User: The target is a NIPSNAP domain-containing protein, with this sequence: MVTCVIHYRVDADKLAEFEQYAKLWISLVNKFGGQHQGYFLPSEGDNNLAIAMFTFASLAKYEEYRNASFADEDCQAAFEYAKQTKCIQSYRRSFMRPVFGE
The starting binder is a nanobody: QVQLVESGGGLVQPGGSLRLSCAASGFTFSSNAMTWVRQAPGKGPEWIAVIESNGSTLRTDSTKGRFTISRDNAKNTLYLQMTSLKPEDTALYYCAKESPSSEGGGLAYRGPGTQVTVSS

The two are predicted to dock like this:
């Protein structure tokens, strides 16, 4: 299993837009066989930090999803929403091995 | 506005090498992940590699060991070093600014592409 962890720098004046963006992608990741673990937006502390996590069975399954998303109208609309609102300033993405309890 | 311009494509024999370049402007290049995508005639787009802002890379299994993505943040330039080229690598190659989405890049921030043709 592989978990994609994304640390976003968000525009603090556009958190509502980023929340809408997050809702779009939770369903889209799940549509393409991922397991989205949620977005985490500022509550207390750093008002520009957001985190997202989602898991695929393998890196190969993530690659299949990426290729499929290029042709998907809903994915392209979600990307265009981020472009238009400019709610995301930057990001760092890591592919990590998850560890679970029993 | 984001602008991306690819170059370095051309006709090459099987087993040959090419280095593609992508000149970027209109955004903070060093803070963004960048990707290469290719599209062969009659096929959908296929992502090839991504390089994160910190230089970490992820490549597809089919090109692992033959294609190397790199970046020069001082020159706002993305590279794809291609070796051991095969006829199935024939495609139009695009660079793209990675979408900051949880799923990866859309093609809305891409260049016009550079043609790579591998033929004996």
């Amino acid at each position: 299993m592989v978990t994609c962890v994304i640390h976003y720098r968000v525009d603090a004046d556009k958190l509502a837009e980023f929340e809408q963006y997050a809702k779009l992608w939770i369903s889209l990741v799940n549509k393409f066989g991922g397991q989205h673990q949620g977005y985490f937006l500022p509550s207390e502390g750093d008002n520009n930090l957001a985190i997202a996590m989602f898991t695929f069975a393998s890196l190969a399954k993530y690659e299949e999803y990426r290729n499929a998303s290029f042709a998907d109208e809903d994915c392209q609309a979600a990307f265009e929403y981020a472009k238009q609102t400019k709610c995301i300033q930057s990001y760092r993405r890591s592919f990590m091995r998850p560890v679970f309890g029993e | 506005q984001v602008q991306l311009v690819e170059s370095g494509g051309g006709l090459v024999q099987p087993g040959g090498s090419l280095r593609l370049s992508c000149a970027a402007s209109g955004f903070t290049f060093s803070s963004n992940a960048m990707t290469w995508v290719r599209q062969a005639p009659g096929k959908g787009p296929e992502w090839i590699a991504v390089i994160e802002s910190n230089g970490s890379t992820l490549r597809t299994d089919s090109t692992k060991g033959r294609f190397t993505i790199s970046r020069d943040n001082a020159k706002n330039t993305l590279y794809l070093q291609m070796t051991s080229l095969k006829p199935e690598d024939t495609a139009l190659y695009y660079c793209a600014k990675e979408s900051p989405s949880s799923e990866g890049g859309g093609l809305a921030y891409r260049g016009p592409g550079t043609q790579v043709t591998v033929s004996s």
Where does it sit?

Model: It covers a site built from helices and strands, where the target offers aromatic residues such as Y21, F70, F79 and Y91 alongside positively charged R66, K83 and R93. Numbering is sequential along each chain, with no antibody scheme. All structures, and all verdicts on whether binding rises, falls or holds, are computed rather than measured. Each round compares one replacement in the binder with the running best.

User: What does L58->N do in CDR2?

Model: Predicted binding is about the same, so the start remains the running best. Leucine rests against the target's L59, Y62 and F95, whereas polar asparagine finds no lasting partner. Contacts also shift elsewhere, with the binder's P100 trading target I88 for A82 and K83, which may offset the loss.

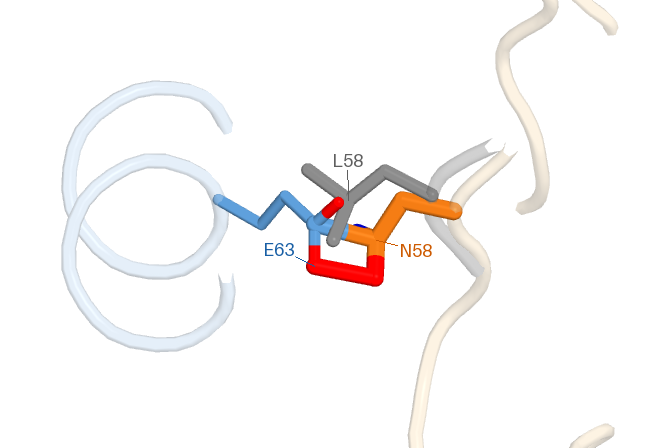
L58->N near target E63, with the old binder laid onto the new pose, the old side chain gray, the new one orange and target residues blue. Each close-up shows one of several predicted models, with close polar atoms joined by dashes; the description keeps to bonds found in a majority of the models.

User: And S102->G, in CDR3?

Model: This variant is predicted to bind more tightly and becomes the running best. Serine lay against target F54, while glycine makes a backbone hydrogen bond to target R93. The neighbouring binder residue S101 gains one to target Y8, though it leaves W25. Glycine's flexibility probably lets the loop settle into these bonds.

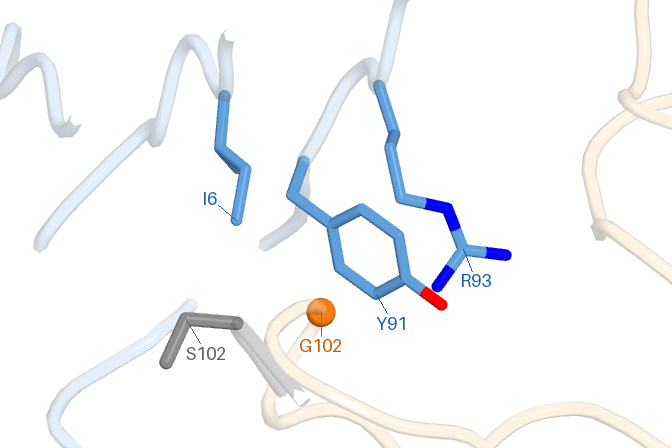
S102->G with target I6, Y91 and R93, the old binder overlaid on the new pose.

User: How does L107->V fare in the same loop?

Model: It is tolerated by the score, but brings no gain and is not kept. Leucine leans on target F70, which the shorter valine only grazes. New contacts elsewhere, including binder E103 against target F54, may compensate.

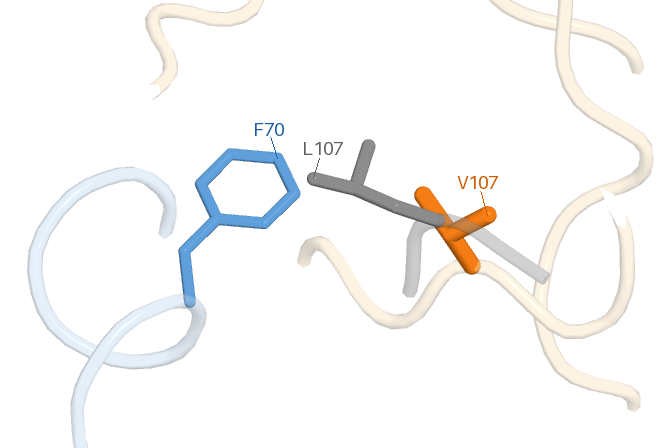
L107->V beside target F70.

User: What about G106->N next door?

Model: It is predicted to improve binding and is carried forward. Glycine hardly reached target F79, whereas asparagine lies against the ring. The added side chain plausibly covers aromatic surface that was left open.

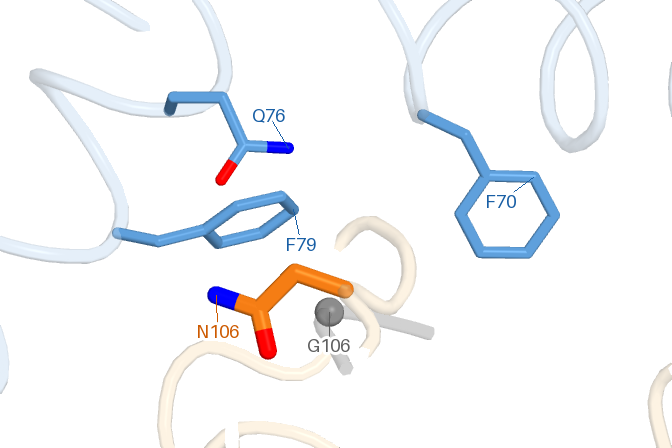
G106->N with target F70, Q76 and F79.

User: What happens with E98->A, early in CDR3?

Model: Predicted binding is far weaker, so glutamate stays. It forms salt bridges with both R66 and R93 of the target, linking a helix and a strand. The alanine variant cannot be placed reliably, so its contacts are unknown, but losing the charge that pairs with both arginines is the likely cause.

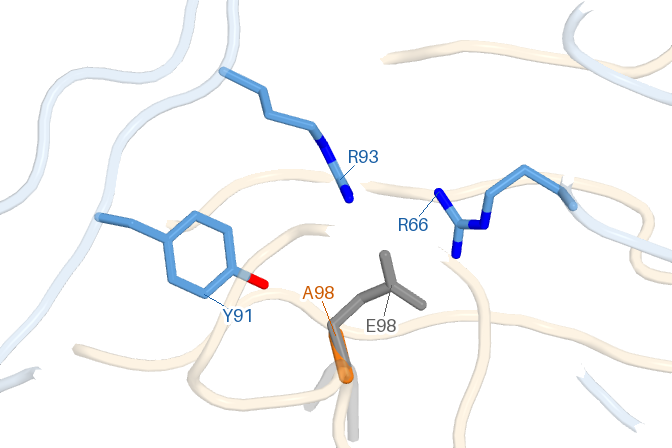
E98->A with target R66, Y91 and R93.

User: And E52->S, in CDR2?

Model: This is predicted to be severely damaging and is dropped. Glutamate lies along target R93 and forms a salt bridge with it, while serine yields no trustworthy model of the complex. A short, neutral side chain presumably cannot replace that pairing.

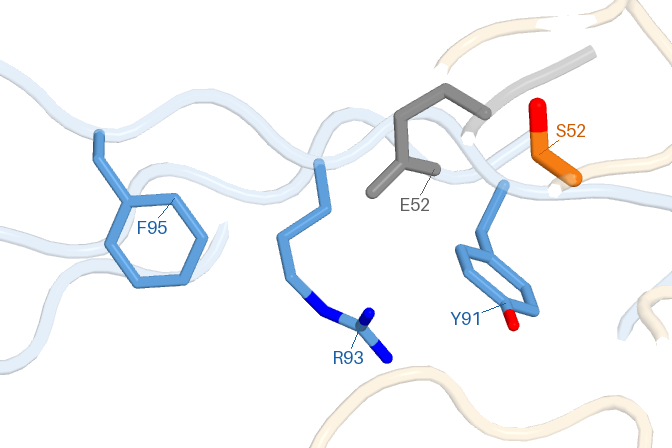
E52->S with target Y91, R93 and F95.

User: Back in CDR3, what does G102->K do?

Model: The variant is predicted to bind much more weakly, and glycine is retained. Glycine's backbone bonded to target R93, but with lysine the binding arrangement is uncertain. Since glycine also outranks serine, this position seems to favor smallness and flexibility, and a positive charge near the arginine may add repulsion.

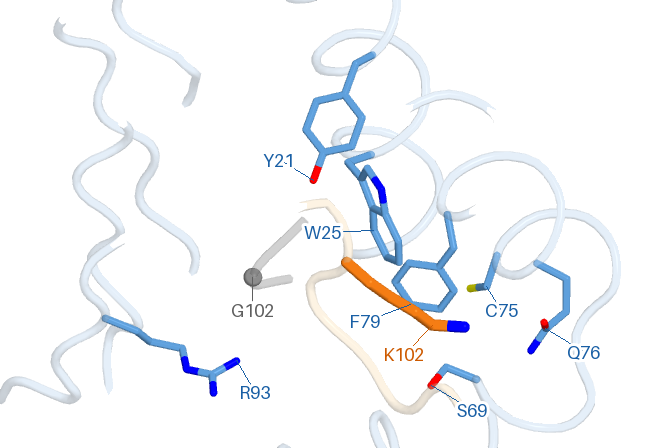
G102->K laid onto the earlier design's pose, among target residues including Y21, W25, F79 and R93.

User: What comes of G105->V, further along the loop?

Model: It is inferior by the score and is not adopted. Glycine sits lightly against the target's R66, S69, F70 and F79. Valine presses on F70, but the binder's S101 loses its contact with target F79. The branched side chain may distort the loop at a cost greater than its new contact repays.

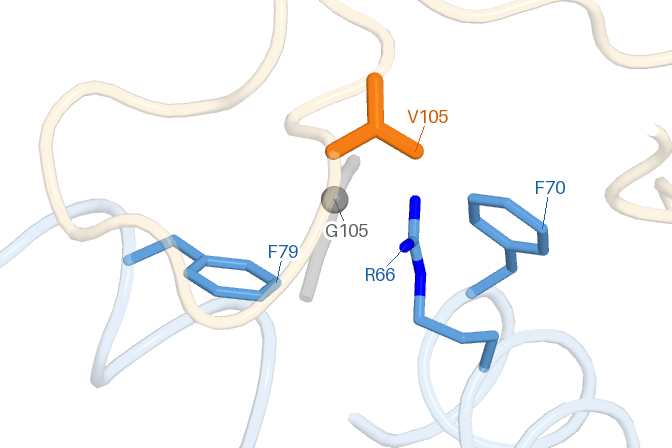
G105->V with target R66, F70 and F79.

User: How about N54->Q, in CDR2?

Model: Predicted binding is essentially unchanged, and the running best stands. Asparagine only brushes target R92, and the longer glutamine settles against it. An extra contact need not bring an advantage.

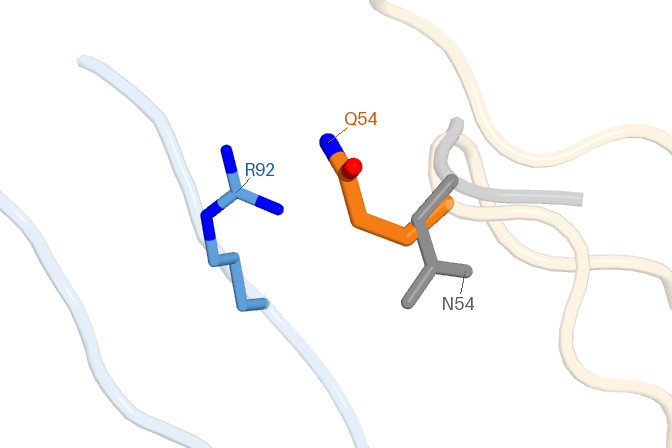
N54->Q beside target R92.

User: What does the round with S99->W in CDR3 show?

Model: Predicted binding is much stronger, making this the new running best. Serine touched target F79 and made a backbone hydrogen bond to Y91. Tryptophan instead lies against the target's strand residues Q89 and S90.

Its neighbours in the binder take over the old roles: E98 makes a backbone bond to target Y91, and P100 meets target F79 and A82. Binder S101 gives up its backbone bond to target Y8 and its packing against Y21. The benefit probably comes from the broad indole ring covering more strand surface, together with this resettling of the loop.

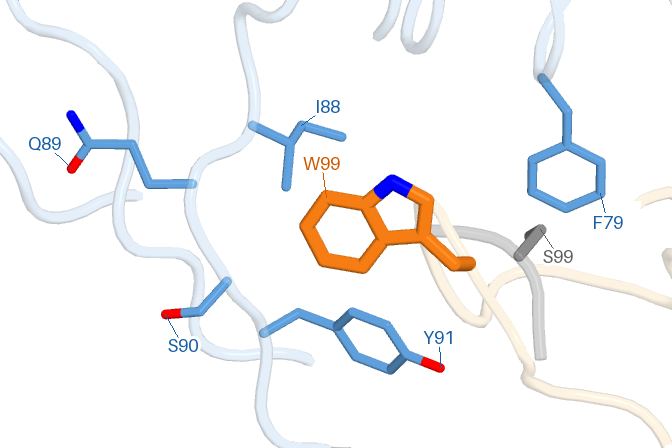
S99->W with target F79, I88, Q89, S90 and Y91.

User: And S101->G, two residues along?

Model: The score rates it about equal, so serine remains. In the running best, serine hydrogen-bonds to the target's Y8 and Y21 and touches F79. Glycine only skims that area, while binder W99 gains a contact with target I88. Either the serine's bonds add little overall, or the new contact makes up for them.

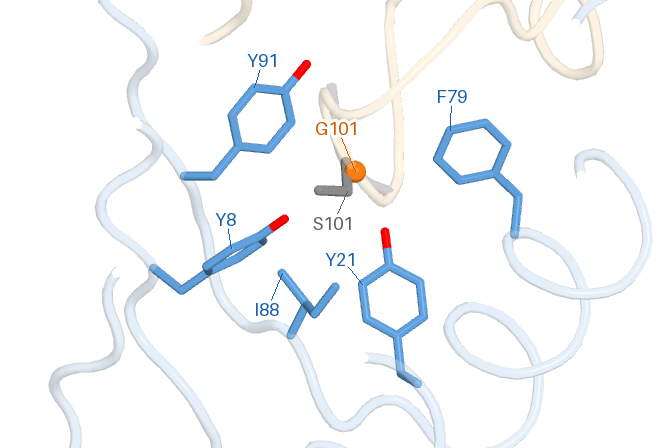
S101->G with target Y8, Y21, F79, I88 and Y91.

User: Returning to CDR2, what about E52->Y?

Model: It is predicted to impair binding greatly and is set aside. Tyrosine cannot reproduce the salt bridge to target R93, and no dependable placement emerges for the variant. With both a small and a large neutral residue faring badly, negative charge looks like the important property here.

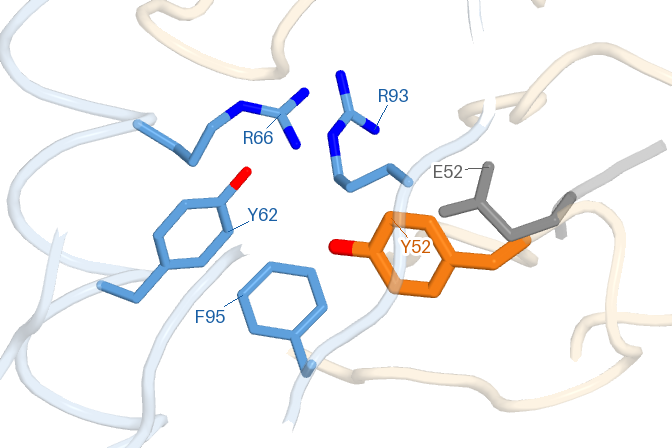
E52->Y with target Y62, R66, R93 and F95.

User: What does A108->E do, near the end of CDR3?

Model: It is far inferior by the score, so alanine stays. Alanine has no consistent target contact. Glutamate gains a salt bridge to target K83 but also comes close to the target's negatively charged E80, and binder E103 loses its contact with target F54. Repulsion and a disturbed loop may together outweigh the new bridge.

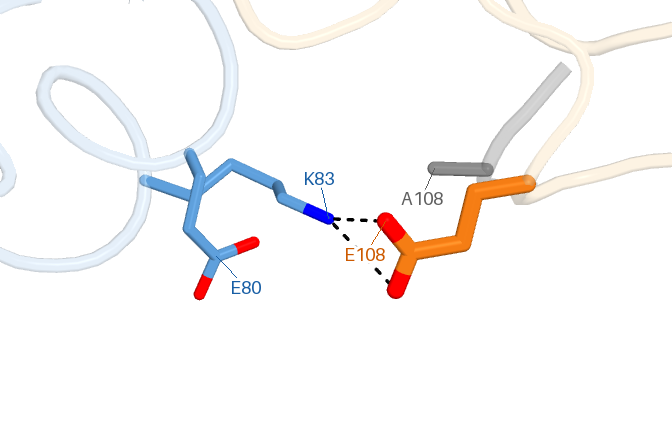
A108->E with target E80 and K83.

User: What if N106->G restores the original residue there?

Model: Binding is predicted to be much weaker, and asparagine is kept. Glycine again scarcely reaches target F79. In addition, binder W99 leaves target Q89 and S90 for K83, and the framework's V37 loses target F70. This suggests that asparagine both covers F79 and helps hold the loop where tryptophan can reach the strand.

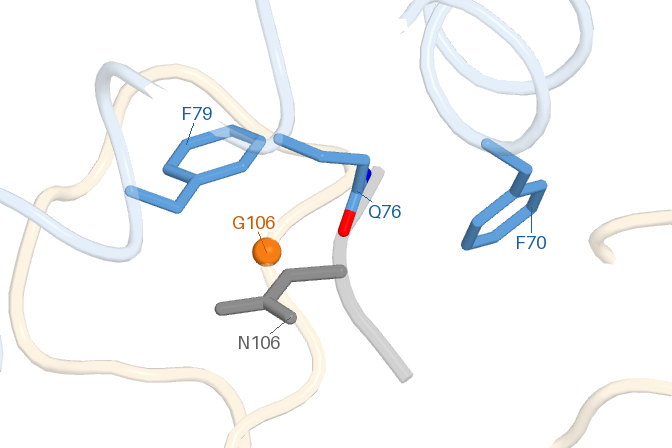
N106->G with target F70, Q76 and F79.

User: How does L58->V fare in CDR2?

Model: It is predicted to be tolerated, with no gain, so leucine remains. Valine keeps the contact with target F95 but loses L59 and Y62. Together with the asparagine result, this implies that the patch contributes little to the ranking.

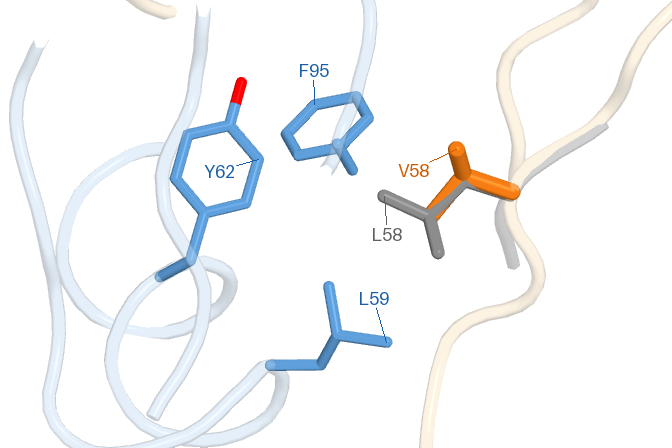
L58->V with target L59, Y62 and F95.

User: And E103->G, in the middle of CDR3?

Model: This variant is predicted to bind far more weakly and is not carried forward. Glutamate nestles among the target's I6, Y21, W25 and F54, hydrogen-bonds to Y8, Y21 and Y39, and makes a backbone bond to Y65. Glycine offers only a backbone bond to target Y62, and binder S101 also loses its bond to target Y21. New contacts, such as binder A33 with target Y91, apparently cannot make up for an emptied pocket whose tyrosine hydroxyls suit a carboxylate.

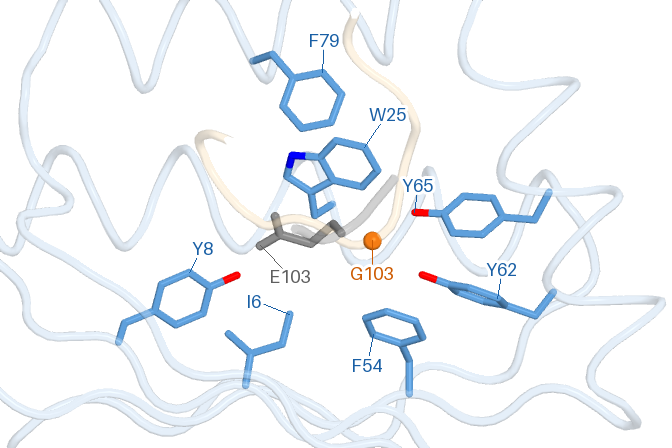
E103->G among target residues including I6, Y8, W25, F54, Y62 and Y65.

User: Which design is best overall?

Model: The one carrying S102->G + G106->N + S99->W, which is predicted to bind far more tightly than the start and has a confidently modelled interface.
Its sequence is: QVQLVESGGGLVQPGGSLRLSCAASGFTFSSNAMTWVRQAPGKGPEWIAVIESNGSTLRTDSTKGRFTISRDNAKNTLYLQMTSLKPEDTALYYCAKEWPSGEGGNLAYRGPGTQVTVSS

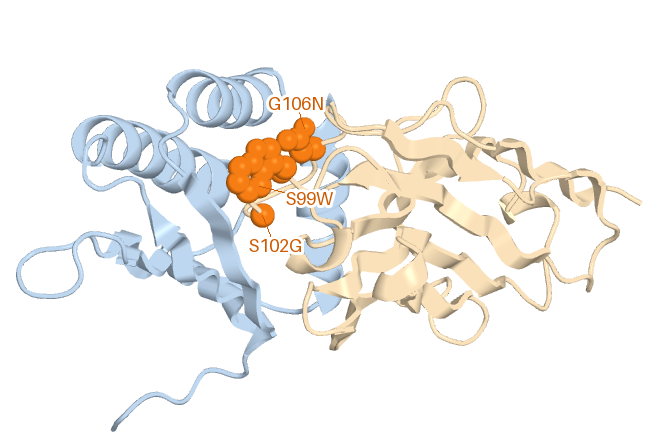
The whole final complex, with the target pale blue, the binder pale orange and side chains that differ from the start as orange spheres.

User: What does this target want from a binder?

Model: The predictions favor three glutamates on the binder: E52 and E98 to pair with the target's arginines, and E103 to fill its tyrosine-lined pocket. Around them, they favor a large aromatic residue at 99 against target Q89 and S90, asparagine at 106 against target F79, and glycine at 102 and 105, probably to let CDR3 bend into place. The binder's framework residues V37, P45 and W47 cover target F70 in the model, though no replacement tests them.

Binder positions 54, 58, 101 and 107 accept the replacements tried with little predicted effect. The predictions argue against removing any of the three glutamates, adding bulk at 102 or 105, stripping the side chain from 106, or placing a negative charge at 108 beside the target's E80.